The surface covered by this nanobody was mostly helical: one stretch of the target, a PF08818 domain protein from Bacteriovorax sp. BSW11_IV, presented acidic side chains, and another presented leucine, methionine and phenylalanine. All structures and binding verdicts here were computed, not measured.

Target sequence: MPTTFASEDIETKKIEYLLNSIEKSGATFERNGSTHKASEAKGHLAFKLQKATSMFLFFGPKKEIKASEFIEKIASKSSTTGEPYYIITAEGKKELGPWLTEKLKEYSN

Starting nanobody: EVQLVESGGGLVQAGESLRLSCAASGSPDIISAMGWYRQPPGKQREGVAAISSDGSTKYAESVKGRFAISKANAKNTVYLQMNSLRPEDTAVYYCKVLRLIRSYWGQGTQVTVSS

Folding the sequences together gives this model.
């Protein structure tokens, strides 16, 4: 009766929550001066995360990627320009990093 | 739901070869990396070999030059060619698949290398 087992670590669940929060926001996102739909912003951040971490998570140390590291190193700024990412809501334009930090406080397991 | 189907284990003599395979199915999402861990008797699970979506490979020092990992992208299948097997390679070998940051593990297949 072999079955496939998924990881249960809390930091992975937090990062998935943050990516889903972006998608569910329905907001417009700004990256390097260009605007993007929520689904495109989620996809870009997921791809960036994948490229930065896949061998480390597979083969490296047993440590998880923390949600705070995801926010700081992946989701806050462009790697090519250094410019912050932004979310544009009815309340105005805000840096994506601080917005995600507030969303992380809402996470419940 | 992700399904992992492992095959290729067994009992062999030292110096012989085995080939493990693992096929991943059940999800349209991109697989970031695939590969193998092993758990020798009485020891902690340890990484053996990995191949990323871009084809980059990494090996444990103890298996470099003896094991080769490869993949068939059209089949979402990873293979581990294990040559020059030694008794210390005896372990349960687990397929591991990474989708983004979430890991999936197979049930494992026994490899036993007798002297």

Numbering runs sequentially along each chain, without an antibody scheme. Every edit was made in the binder, on the best design so far, called the incumbent.

Arg102→Tyr replaced a CDR3 arginine that lay against the target's Thr12 and formed a salt bridge with its Glu16. Predicted affinity was severely compromised. No reliable pose emerged, but giving up a positive charge beside an acidic helix was a plausible cause.

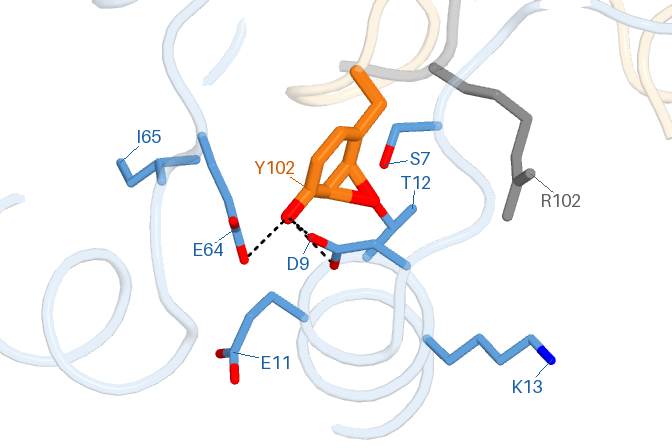
Arg102→Tyr, with the old side chain gray, the new one orange, and target residues including Asp9, Thr12 and Lys13 blue. Each close-up shows one of several predicted models, with close polar atoms joined by dashes; some don't hold up in repeat predictions, and the text doesn't count them.

Ile101→Tyr changed the CDR3 residue nestled among the target's Thr12, Ile15, Leu49 and Leu57. The computed interface was far worse than the incumbent's. The binder could not be placed with confidence, suggesting that this largely aliphatic site had no room for a ring with a polar tip.

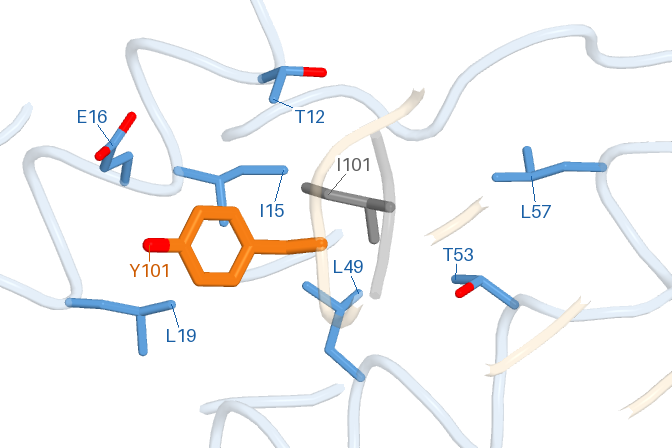
Ile101→Tyr amid the target's Thr12, Ile15, Leu49 and Leu57.

Ser32→Gly removed a CDR1 side chain that rested on the target's Gln50. The variant was predicted to be a better binder and became the incumbent. Gly32 only grazed the target's Gln50 and Ser54, while binder Ala33 gained contact with target Ser54, binder Ala50 with target Phe59, and binder Leu100 left Gln50. Less bulk may have let the loop settle closer to the helix.

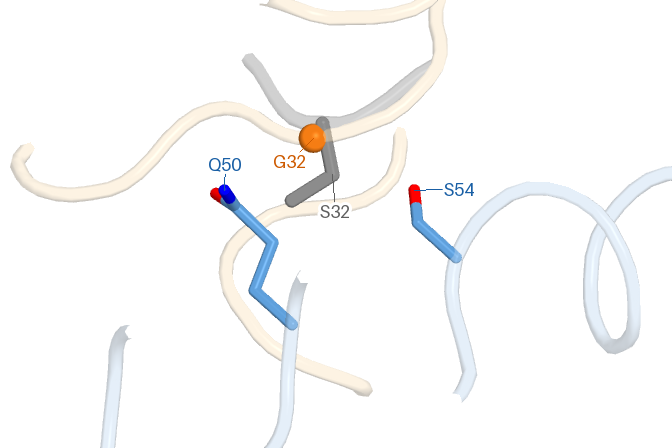
Ser32→Gly beside the target's Gln50 and Ser54.

Gly32→Ser and Gly35→Asn came together in CDR1, restoring the serine by the target's Gln50 and replacing a glycine that brushed its Phe58. Expected binding was greatly diminished, with no dependable pose. The reversion alone would only have undone the previous gain, so the further loss pointed to Asn35, which perhaps crowded the target's ring.

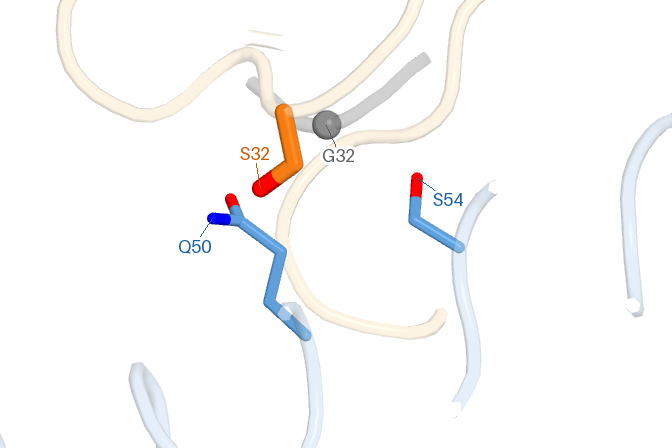
Gly32→Ser near the target's Gln50 and Ser54, with the variant laid onto the earlier design's pose.

Pro28→Thr altered a CDR1 position with no lasting target contact. It made predicted binding stronger and was kept. Thr28 had no lasting contact either, but binder Ile30 now met the target's Ala46 and made a backbone hydrogen bond to its Gln50. Binder Leu100 reached target Leu19, while binder Leu4 and Ile101 lost target Thr4 and Ile15, respectively. Removing proline's backbone restraint probably let the loop rearrange.

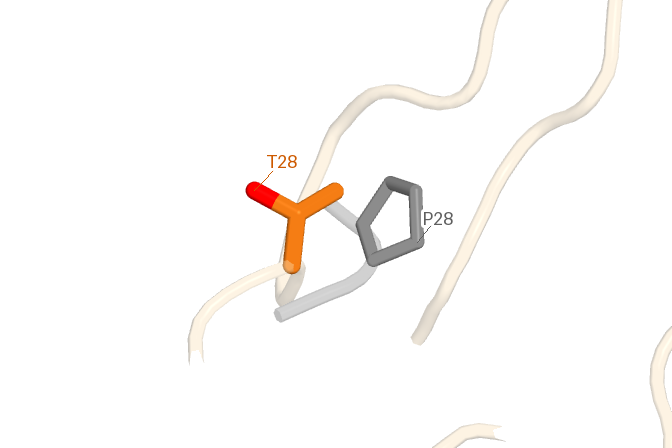
Pro28→Thr, with no target residue near enough to draw.

Ala33→Met lengthened a CDR1 side chain touching the target's Ser54 and Phe58. Predicted affinity was essentially unaltered, and the incumbent stayed. Methionine kept the same partners while binder Ala50 lost target Met55, so the extra length apparently fitted without adding much.

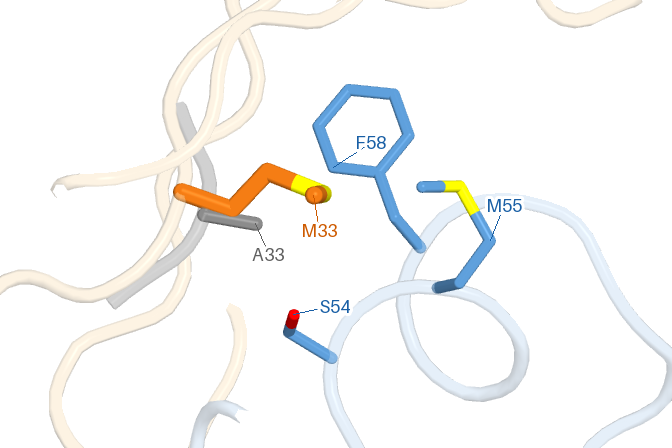
Ala33→Met with the target's Ser54, Met55 and Phe58.

Leu98→Arg changed a CDR3 residue lying against the target's Ser54, Leu57 and Phe58. The modelled interface fell far below the incumbent's. No trustworthy pose remained, probably because burying a charge among nonpolar groups strips away its water with little in return.

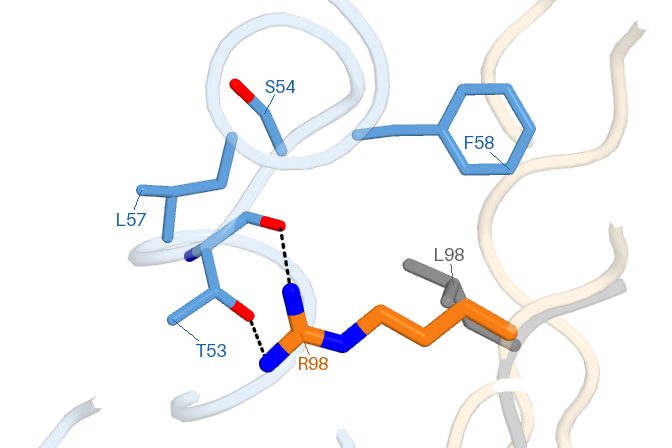
Leu98→Arg with the target's Ser54, Leu57 and Phe58.

Gly35→Thr, Asp54→Ser and Leu98→Phe were combined. Binder Gly35 had skimmed the target's Phe58, Asp54 in CDR2 had skimmed its Phe47 and Lys51, and Leu98 had pressed on its Ser54, Leu57 and Phe58. The variant was predicted to be a much poorer binder and had no convincing pose. Two larger side chains may have crowded Phe58, though no single edit could be blamed.

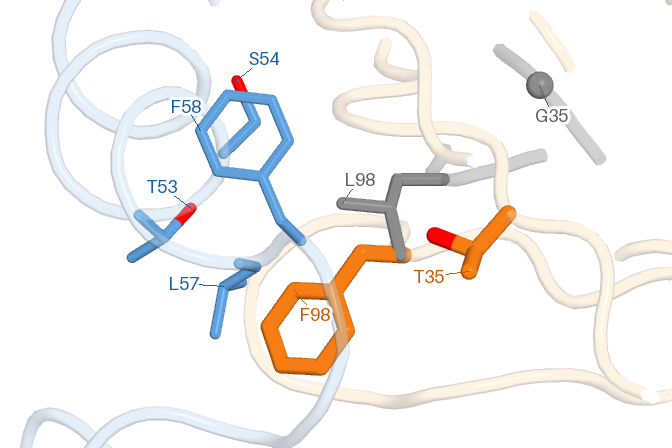
Leu98→Phe and Gly35→Thr near the target's Ser54, Leu57 and Phe58.

Tyr104→Glu replaced a CDR3 residue that by then had no stable target contact. Expected binding was diminished. Glu104 found no partner either, while binder Ile30 lost its hydrogen bond to target Gln50, and binder Ile101 and Arg102 lost target Ile65 and Thr12, respectively. Contacts at the edited position did not explain these shifts.

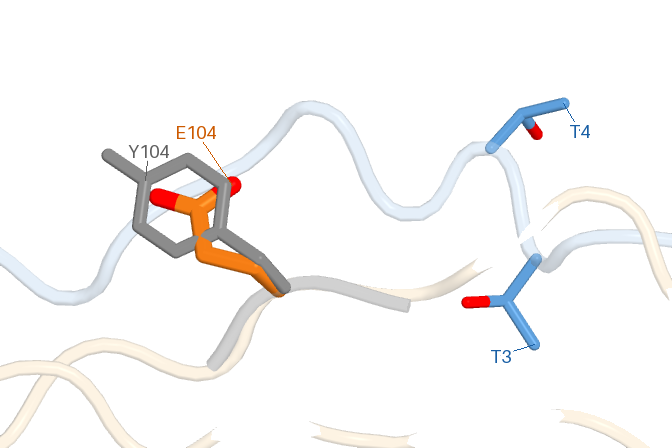
Tyr104→Glu near the target's Thr3 and Thr4.

Gly35→Phe put a ring where the binder had only lightly touched the target's Phe58. It made predicted binding far weaker, leaving no reliable pose. As with the asparagine and threonine variants, this suggested that the space left by glycine accommodated the target's own ring.

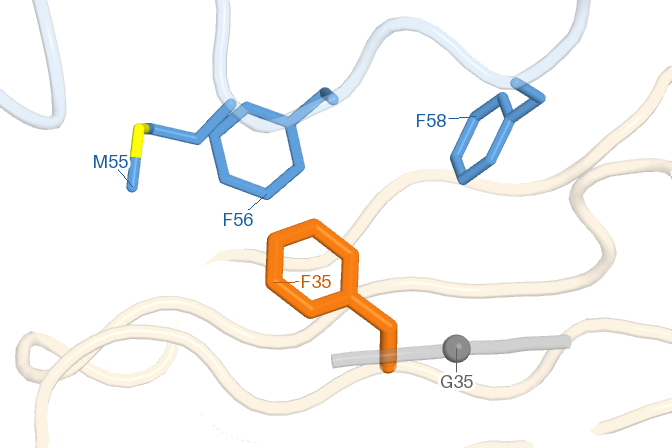
Gly35→Phe with the target's Met55, Phe56 and Phe58.

Gly32→Leu added a branched side chain where the binder just reached the target's Gln50. The computed interface was far worse than the incumbent's. Leu32 contacted the target's Leu49 and Gln50, and CDR2 gained a hydrogen bond to that Gln50 and a salt bridge to target Lys51. However, binder Ile30 lost its hold on target Ala46 and Gln50, binder Ala33 left target Ser54, and binder Asp29 approached the like-charged target Glu16. The leucine seemingly made its contacts by displacing the loop.

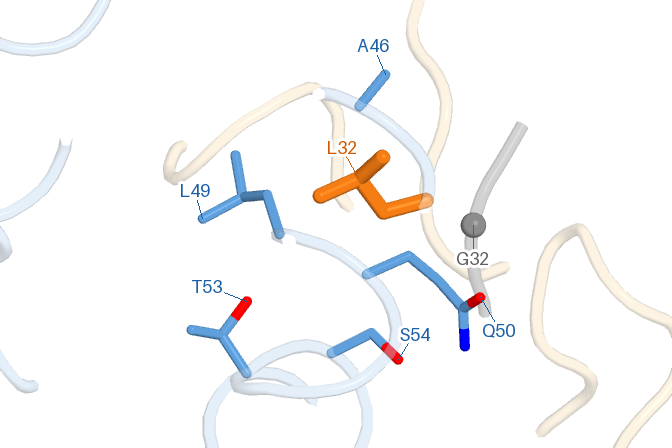
Gly32→Leu beside the target's Ala46, Leu49, Gln50 and Ser54.

Ile101→Val trimmed the side chain touching the target's Thr12, Leu49, Leu57 and Ile65. The variant was predicted to be on par with the incumbent and was not kept. Valine retained all those partners but Ile65. Binder Arg102 lost target Thr12 and Glu16, but binder Arg99 took over the Glu16 salt bridge, which may have evened things out.

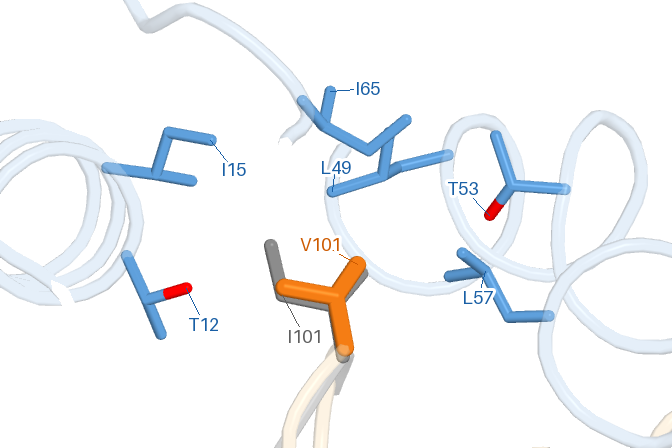
Ile101→Val amid the target's Thr12, Leu49, Leu57 and Ile65.

Ala50→Trp and Tyr104→Leu changed a CDR2 alanine touching the target's Met55, Phe58 and Phe59, along with the tyrosine that lacked a stable partner. Expected binding was diminished. Trp50 added target Ser54 to its contacts, but binder Ala33 lost target Ser54 and Phe58, and binder Ile30 lost target Ala46. The indole may have pushed CDR1 aside, although neither edit was tested alone.

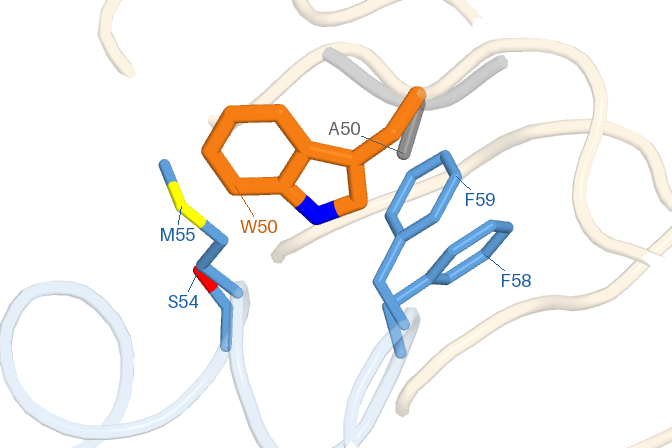
Ala50→Trp with the target's Ser54, Met55, Phe58 and Phe59.

Arg99→Gly, Arg102→Asn and Tyr104→Arg redistributed charge in CDR3. Arg99 had sat near the target's Lys42, Arg102 had touched its Ser7 and Thr12 and paired with its Glu8 and Glu16, and Tyr104 had no regular partner. The edits made predicted binding far weaker, with no credible pose. Losing both arginines able to reach Glu16 was a possible reason, but the effects could not be separated.

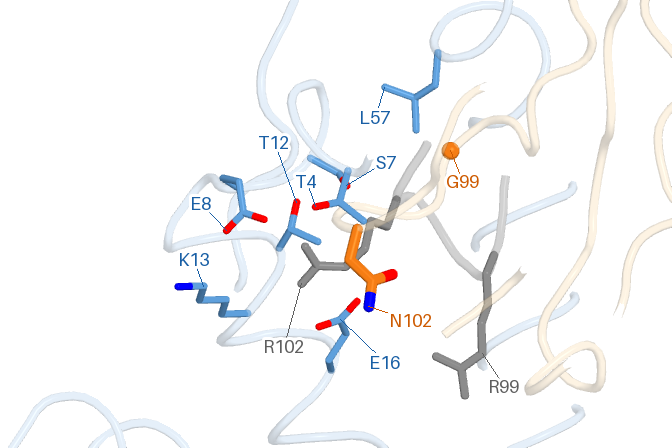
Arg102→Asn and Arg99→Gly near the target's Glu8, Thr12 and Glu16, with the variant laid onto the earlier design's pose.

Ile30→Leu and Ala33→Met changed two CDR1 residues, the first engaging the target's Ala46 and Gln50, the second its Ser54 and Phe58. Predicted affinity improved, and both edits were carried forward. Each position kept its partners, and binder Ala50 lost target Met55, so the contacts did not explain the gain. Since Met33 alone had been neutral, Leu30 probably contributed, either by itself or together with the methionine.

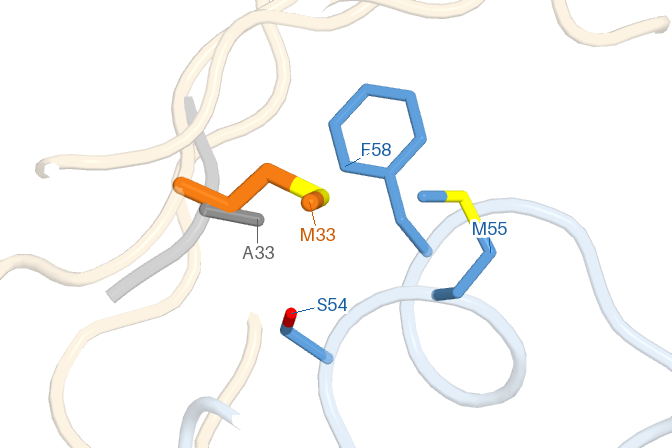
Ala33→Met beside the target's Ser54, Met55 and Phe58.

Gly32→Asn and Met33→Tyr enlarged the glycine that grazed the target's Gln50 and the methionine resting on its Ser54 and Phe58. The modelled interface was much worse than the incumbent's. Both new residues touched Gln50, Tyr33 also met target Met55 and Phe58, and binder Ile101 regained target Ile15. But binder Leu30 lost its hydrogen bond to Gln50, and binder Lys96 lost its bonds to the backbone of target Leu57 and Phe58. The combined bulk may have shifted the binder out of register.

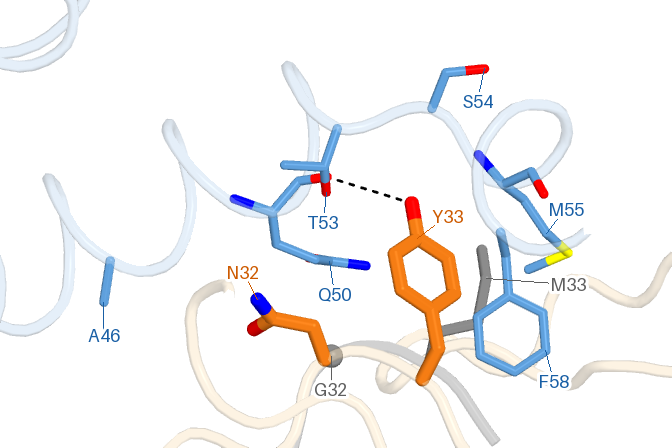
Met33→Tyr and Gly32→Asn with the target's Gln50, Ser54, Met55 and Phe58.

Leu98→Ile, Ile101→Val and Ser103→Ala were made together in CDR3. Leu98 had touched the target's Ser54, Leu57 and Phe58, Ile101 its Thr12, Leu49, Leu57 and Ile65, and Ser103 had just brushed its Leu57. The variant was predicted to be a better binder and became the incumbent. Ile98 kept Leu57 and Phe58, Val101 traded Leu57 for target Ile15, and Ala103 had no stable contact.

Elsewhere, binder Arg99 paired with target Glu16 and binder Ser53 hydrogen-bonded to target Gln50. Against that, binder Leu30 lost its Gln50 bond, binder Leu100 left target Leu19 and Ala46, and binder Asp29 neared Glu16. Small changes of shape may have reseated the loop, but no one edit could be credited, and Val101 alone had been neutral in an earlier incumbent.

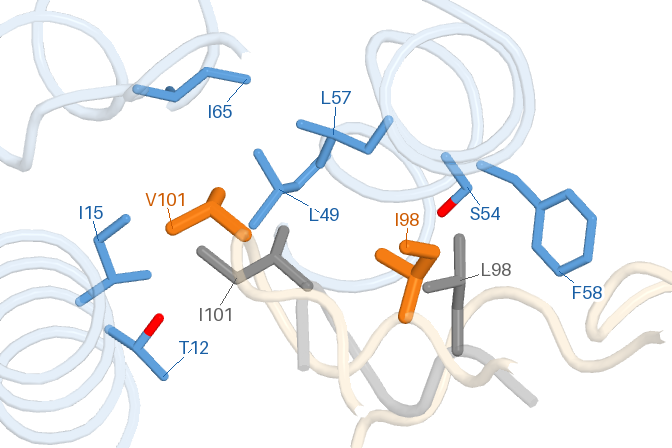
Ile101→Val and Leu98→Ile among the target's Thr12, Ile15, Leu49, Leu57, Phe58 and Ile65.

That variant was the overall best, with a confidently modelled interface and predicted binding far better than the start's. It carried Pro28→Thr, Ile30→Leu, Ser32→Gly, Ala33→Met, Leu98→Ile, Ile101→Val and Ser103→Ala.

Final nanobody: EVQLVESGGGLVQAGESLRLSCAASGSTDLIGMMGWYRQPPGKQREGVAAISSDGSTKYAESVKGRFAISKANAKNTVYLQMNSLRPEDTAVYYCKVIRLVRAYWGQGTQVTVSS

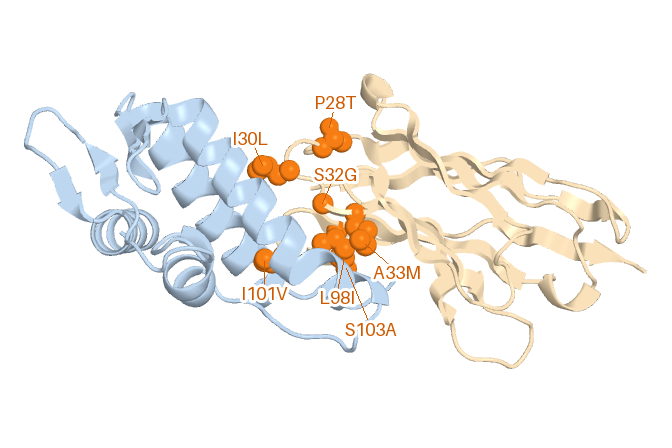
The whole final complex, with the target pale blue, the binder pale orange, and side chains that differ from the start as orange spheres.

The predictions favored a binder that enclosed the target's Phe58 and its neighbors with Met33, Tyr37, a small Ala50 and an aliphatic residue at 98, while Tyr37 and Lys96 hydrogen-bonded to the target backbone. They favored isoleucine or valine at binder position 101, against the target's Thr12 and Leu49, and arginines at 99 and 102 facing the acidic helix, where they ended up paired with target Glu16 and Asp9. In CDR1 they preferred glycine at 32 and 35, threonine over proline at 28, and Leu30 alongside Met33.

They disfavored added bulk at binder positions 32 and 35, arginine at 98, tyrosine at 101 or 102, and glutamate at 104. Aromatics at 33, 50 and 98 also fared poorly, though only ever in combination with other edits. On this surface, predicted binding benefited from modest adjustments of shape, while large side chains that added contacts of their own tended to cost their neighbors theirs.